A tryptophan, with its broad aromatic ring, is the most distinctive residue at this site on the ribonuclease P protein component from Maricaulis. It belongs to a largely helical surface where leucines and a methionine mingle with charged side chains. The binder is a 121-residue nanobody. All structures and binding changes described here are computational predictions, not experimental observations.

Target sequence: MSAPLPAVKRLKTRRQFLHAAKGKKAVRSGVVIQARSRGGSLHVRPDEIGAGFTATRKIGGAVIRNRAKRRLREIARLLLPLHGQPGIDYVFIARASTPSRDWSRLMGEVESALKDLAKGQPQGDREHKAQEA

Starting nanobody: QVQLVESGGGLVQAGGSLRLSCAASGFSSSDYVMHWYRQAPGKEREWVAAILAWTGRTHYADSVKGRFTISRDNAKNTVYLQMNSLKPEDTAVYYCNVHGLTSSGRVGEYWGQGTQVTVSA

Here is the predicted structure of the unmutated complex.
Amino acid sequence: MSAPLPAVKRLKTRRQFLHAAKGKKAVRSGVVIQARSRGGSLHVRPDEIGAGFTATRKIGGAVIRNRAKRRLREIARLLLPLHGQPGIDYVFIARASTPSRDWSRLMGEVESALKDLAKGQPQGDREHKAQEA
Amino acid sequence: QVQLVESGGGLVQAGGSLRLSCAASGFSSSDYVMHWYRQAPGKEREWVAAILAWTGRTHYADSVKGRFTISRDNAKNTVYLQMNSLKPEDTAVYYCNVHGLTSSGRVGEYWGQGTQVTVSA
Repeated sequence: MSAPLPAVKRLKTRRQFLHAAKGKKAVRSGVVIQARSRGGSLHVRPDEIGAGFTATRKIGGAVIRNRAKRRLREIARLLLPLHGQPGIDYVFIARASTPSRDWSRLMGEVESALKDLAKGQPQGDREHKAQEA
Repeated sequence: QVQLVESGGGLVQAGGSLRLSCAASGFSSSDYVMHWYRQAPGKEREWVAAILAWTGRTHYADSVKGRFTISRDNAKNTVYLQMNSLKPEDTAVYYCNVHGLTSSGRVGEYWGQGTQVTVSA
């Protein structure tokens, strides 16, 4: 059996977003990330990571909000398999800078936030400190 | 535009070492994650290791931790997998996978064609 990276599934319902909002939170200039365990519901797959994306109207109109959410979705696709924990739902909340923030800075902020949210969770053997040649 | 070229595979006896390389072109200098995957005959593809180009942070599957090291050339766009203490169970086609910002400004995911690693008892 392979030990693949965990699958990442989209959160779709208001209930899922409200549930995650009661969890831990990490705040960065370009993003806020909330994280919470799904619990033991039969509708939750313990081997999957949940990912939701939201933006309030105060960051801009629909085009701006959709751009911000798209940028966060793409970064989550890169980073959640490596930094997310199975059974946890994550909600990524766009901030005013999210649509225009430098891509490398936004990626670094998401990575840093995910690492902070993982503190106090059961540790996996997925993370290793950087080894540069 | 985007090209991934793997090399370094071959036949080696158990306990030996090999170094795989993956040369990537068509991506930004640092805005990507590079993975190694492997697939043995009759089995599903298995994730092996990853490196984040912008920080150099690395991640490993439990089955290879302590034996394999992923690294990136500081001149960029070439990633290595140093495989030590090889076992027959490591026999597989190894694939490089790059996911991130391309030089055209779009996010993309690309796979190499694979390189065979065979570890004899």

Residues are numbered sequentially along each chain, not by an antibody scheme. Each mutant alters the nanobody and is compared with the current lead, initially the starting design.

## Mutant 1: position 99

The mutation p.His99Tyr enlarges a CDR3 ring that rests against the target's Arg77 and Leu78. Predicted binding is weaker. The mutant cannot be placed reliably on the target, so its contacts are unknown. Tyrosine may be too long for the space that histidine occupies.

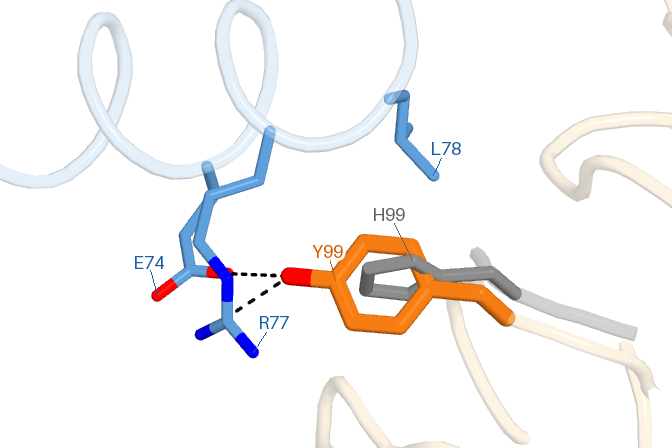
The p.His99Tyr mutation near target Glu74, Arg77 and Leu78, with the old side chain gray, the new one orange and target residues blue. In every panel, a dashed line is a polar contact in that particular model; the text goes by what most predictions agree on, which may be fewer bonds.

## Mutant 2: position 57

In CDR2, p.Arg57Ile replaces an arginine that forms a salt bridge with target Glu111 and lies against the similarly charged Lys115. The change is expected to reduce affinity, and no dependable pose emerges. Isoleucine removes a possible repulsion but cannot form the salt bridge, which may matter more.

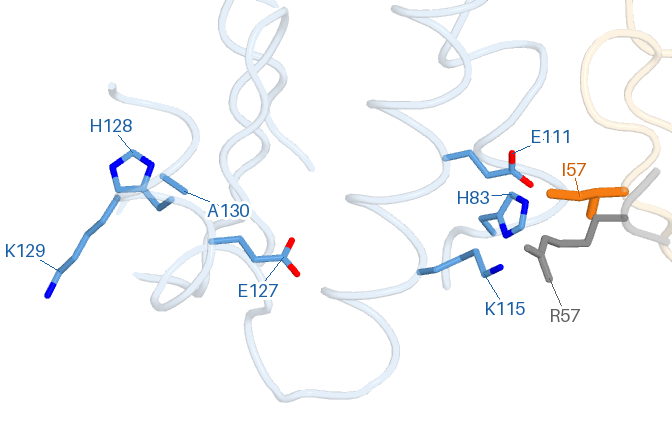
Position 57 in p.Arg57Ile, shown with target His83, Glu111, Lys115 and residues 127 to 130.

## Mutant 3: position 31

The CDR1 aspartate changed by p.Asp31Asn touches target Trp103 and Met107 and hydrogen-bonds to Ser104. Predicted binding is stronger, and this mutant becomes the current lead. The pose shifts, but asparagine keeps the same partners, so the contacts alone do not explain the gain. A neutral amide may be easier than a charged carboxylate to bury beside hydrophobic side chains.

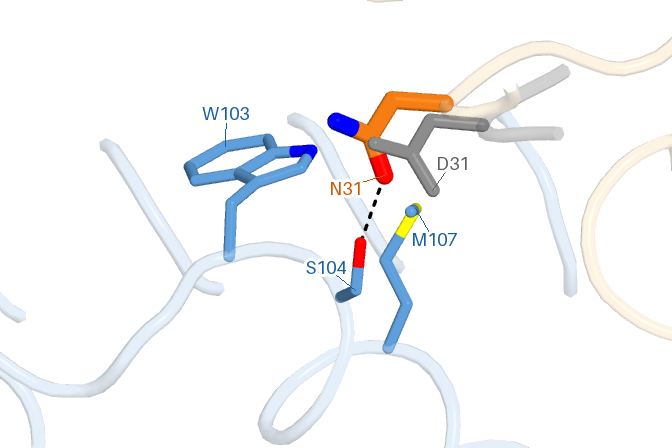
The p.Asp31Asn mutation beside target Trp103, Ser104 and Met107.

## Mutant 4: position 99

Now p.His99Tyr is tested with Asn31 in place. In this lead, His99 hydrogen-bonds to target Arg77 as well as touching it and Leu78. Once more, predicted binding is weaker and the placement uncertain. Failing to improve either background suggests that tyrosine cannot reproduce the fit of the smaller ring.

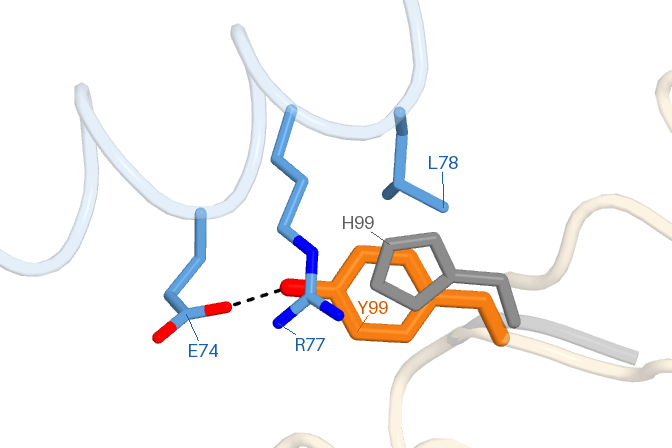
The p.His99Tyr mutation with target Glu74, Arg77 and Leu78.

## Mutant 5: position 55

With p.Thr55Tyr, an aromatic ring replaces a CDR2 threonine that only grazes target Glu111. This is expected to reduce affinity. Tyrosine settles against target Gly108, the pose moves, and the binder's Asn31 loses contact with Met107. The bulky ring may gain its new contact at the expense of the fit elsewhere.

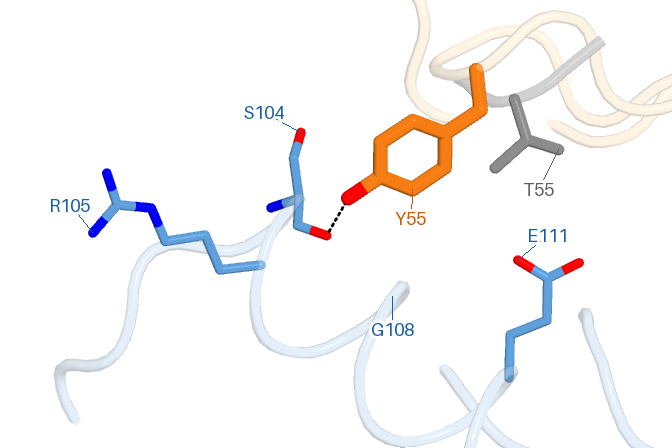
A view of p.Thr55Tyr with target Ser104, Arg105, Gly108 and Glu111.

## Mutant 6: position 55

The same threonine, at the fringe of target Glu111, is changed by p.Thr55Ile. Predicted binding is much stronger, giving a new lead that carries Asn31 and Ile55. The pose adjusts, and isoleucine makes fuller contact with Glu111. It keeps threonine's branched shape while adding nonpolar surface, which probably suits the carbon portion of the glutamate without requiring the room that tyrosine needs.

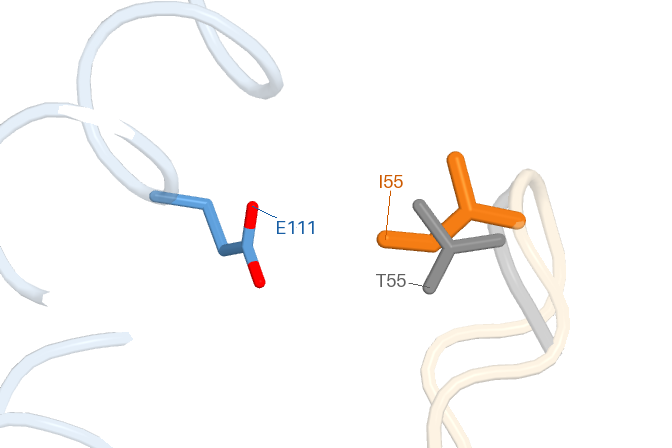
The p.Thr55Ile mutation next to target Glu111.

## Mutant 7: position 57

In the current lead, Arg57 touches target His83, Glu111 and Lys115 and retains its salt bridge to Glu111. The mutation p.Arg57Tyr substitutes a polar aromatic side chain. A large reduction in affinity is expected, and the model finds no convincing arrangement for the complex. Tyrosine offers length and a hydrogen-bonding tip, but apparently these cannot stand in for a flexible, positively charged chain.

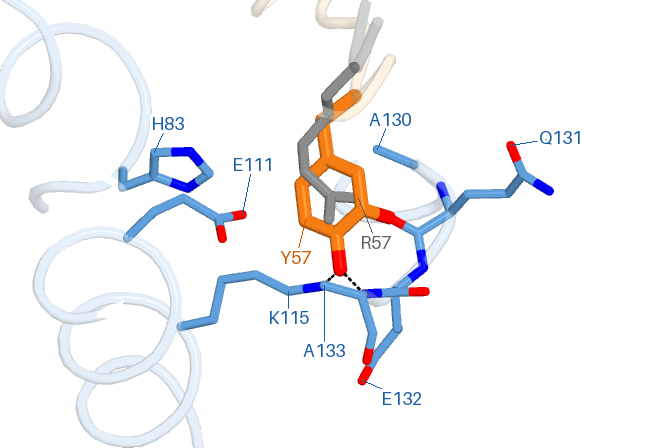
Position 57 in p.Arg57Tyr, with target His83, Glu111, Lys115 and residues 130 to 133.

## Mutant 8: position 101

The mutation p.Leu101Arg puts a charge on a CDR3 position that leans against target Trp103. Predicted binding is weaker. Arginine still reaches the tryptophan, but it also comes close to target Arg71. Although arginine can pair well with aromatic rings, repulsion from this positive neighbor probably outweighs any benefit.

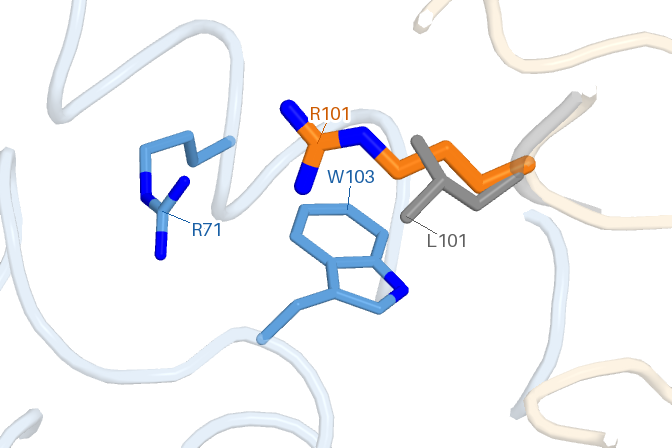
The p.Leu101Arg mutation with target Arg71 and Trp103.

## Mutant 9: position 54

The CDR2 tryptophan replaced in p.Trp54Met contacts target Leu79 and Met107. Predicted binding is far weaker, with no trustworthy pose to inspect. Methionine is also hydrophobic, but it is slender and flexible. The broad, rigid ring is probably needed to cover this nonpolar patch.

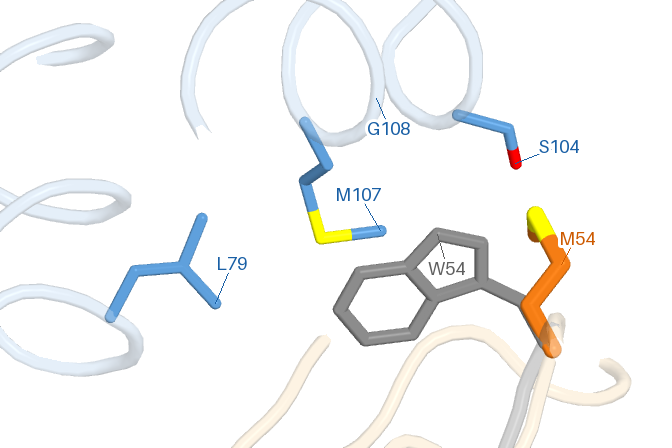
The p.Trp54Met mutant laid onto the earlier design's pose, with target Leu79, Ser104, Met107 and Gly108.

## Mutant 10: position 57

Leucine takes over in p.Arg57Leu, where arginine pairs with target Glu111 and touches His83 and Lys115. The mutation is expected to reduce affinity sharply, and the binder's position is left unresolved. Like isoleucine, leucine can mimic part of arginine's carbon chain but lacks its reach and charge, a likely reason for the loss.

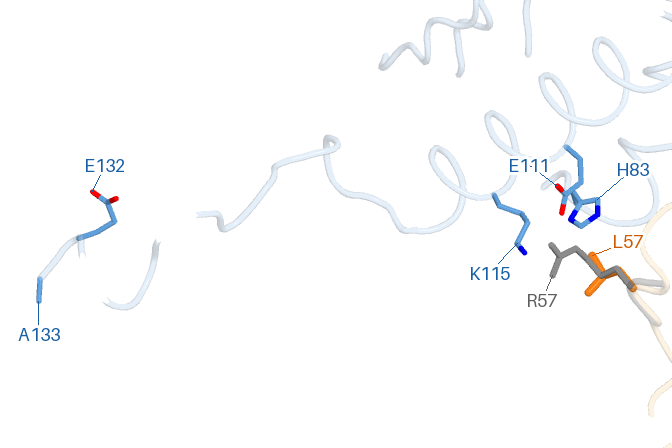
A view of p.Arg57Leu with target His83, Glu111, Lys115, Glu132 and Ala133.

## Mutant 11: position 52

In p.Leu52Met, an unbranched side chain replaces a CDR2 leucine that sits against target Leu79. Predicted binding is weaker. Methionine keeps that contact and extends to Leu82, His83 and Glu111, so the contacts do not account for the decline. Touching more residues need not mean fitting better, and holding a flexible chain still may carry a cost.

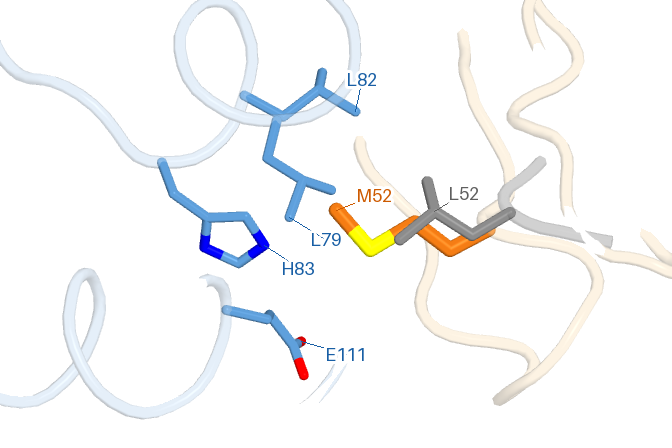
The p.Leu52Met mutation among target Leu79, Leu82, His83 and Glu111.

## Mutant 12: position 59

The mutation p.His59Lys alters a CDR2 histidine that touches target Leu82 and His83 and hydrogen-bonds to the latter. Here predicted binding is much weaker. Lysine retains Leu82 but loses His83, including the hydrogen bond. The histidine ring seems to supply both a contact surface and a well-placed polar atom, a combination that lysine does not match.

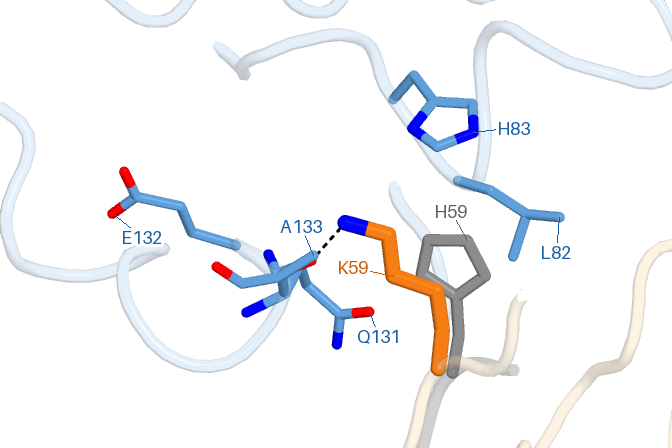
Position 59 in p.His59Lys, with target Leu82, His83 and residues 131 to 133.

## Mutant 13: position 57

With p.Arg57Gly, the side chain that meets target His83, Glu111 and Lys115 is removed altogether. Affinity is expected to fall greatly. Glycine makes no lasting contact with the target, and the binder's His59 no longer rests against His83. Arginine may therefore help to position its neighbor. Every replacement tried here gives up the salt bridge, and every one lowers predicted affinity.

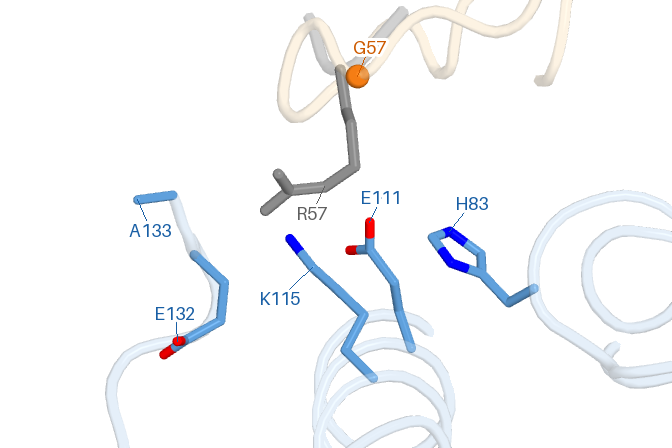
The p.Arg57Gly mutation with target His83, Glu111, Lys115, Glu132 and Ala133.

## Mutant 14: position 50

At the base of CDR2, p.Ala50Pro changes a small residue in contact with target Leu82. Predicted binding is far weaker, and the docking arrangement is unreliable. Proline restricts the backbone and lacks an amide hydrogen, so it may distort the strand that supports this loop.

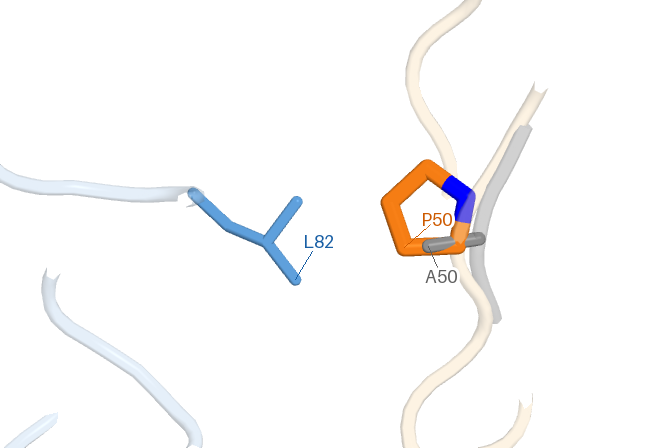
The p.Ala50Pro mutant superimposed on the earlier design's pose, beside target Leu82.

## Mutant 15: position 58

The mutation p.Thr58Ile concerns a CDR2 threonine with no persistent target contact. It is expected to reduce affinity. Isoleucine does not engage the target either, leaving the result unexplained by contacts. An indirect effect on the flanking Arg57 and His59 of the binder is possible.

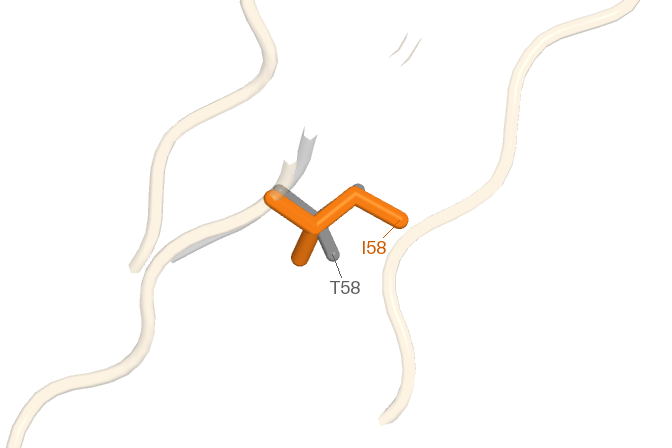
The p.Thr58Ile mutation, with no target residue near enough to be drawn.

## Mutant 16: position 107

In CDR3, p.Val107Phe enlarges a side chain that touches target Glu74 and Trp103. Predicted binding is stronger, and the mutant becomes the current lead. Phenylalanine keeps both partners and also reaches target Leu78 and Met107, although the binder's Asn31 loses contact with Trp103. The ring probably fills hydrophobic space that valine leaves open.

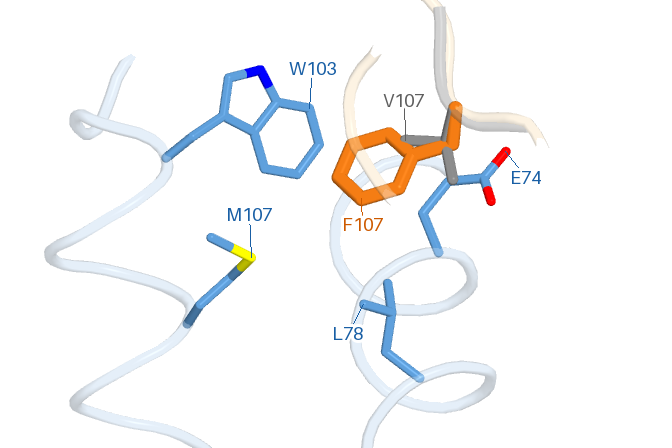
The p.Val107Phe mutation among target Glu74, Leu78, Trp103 and Met107.

## What this target wants

The best design overall carries p.Asp31Asn/p.Thr55Ile/p.Val107Phe. Its interface is modelled with confidence, and its predicted binding is much stronger than that of the starting nanobody.

Final nanobody: QVQLVESGGGLVQAGGSLRLSCAASGFSSSNYVMHWYRQAPGKEREWVAAILAWIGRTHYADSVKGRFTISRDNAKNTVYLQMNSLKPEDTAVYYCNVHGLTSSGRFGEYWGQGTQVTVSA

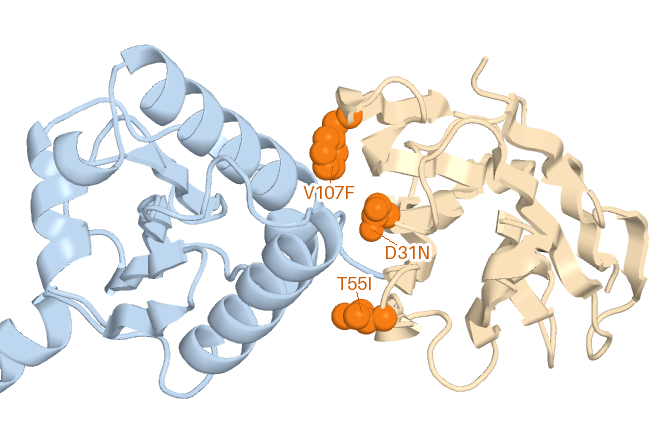
The whole final complex, with the target pale blue, the binder pale orange and side chains that differ from the start as orange spheres.

The predictions favor nonpolar cover for the target's hydrophobic residues. The binder's Phe107 and Leu101 meet Trp103, its broad Trp54 spans Leu79 and Met107, and Leu52 adds to the contact with Leu79. Target Leu82 is met by Ala50, His35, Trp47 and His59, while Val33 touches Leu78. Binder positions 33, 35 and 47 were never varied, so their preferences remain open.

Around the polar residues, the predictions favor specific partners. Binder position 57 calls for arginine to pair with Glu111, despite the nearby Lys115, and position 55 for a branched hydrophobic side chain against that same glutamate. Histidine suits position 59, where it hydrogen-bonds to target His83, and position 99, beside Arg77 and Leu78. A neutral asparagine at 31 preserves the hydrogen bond to target Ser104.

The same predictions argue against tyrosine at binder positions 55 and 99, methionine at 52 and 54, lysine at 59, proline at 50 and isoleucine at 58. They also disfavor adding positive charge near target Arg71 or surrendering the salt bridge to Glu111. Extra bulk is favored where it appears to fill available space while leaving the main polar pairings intact.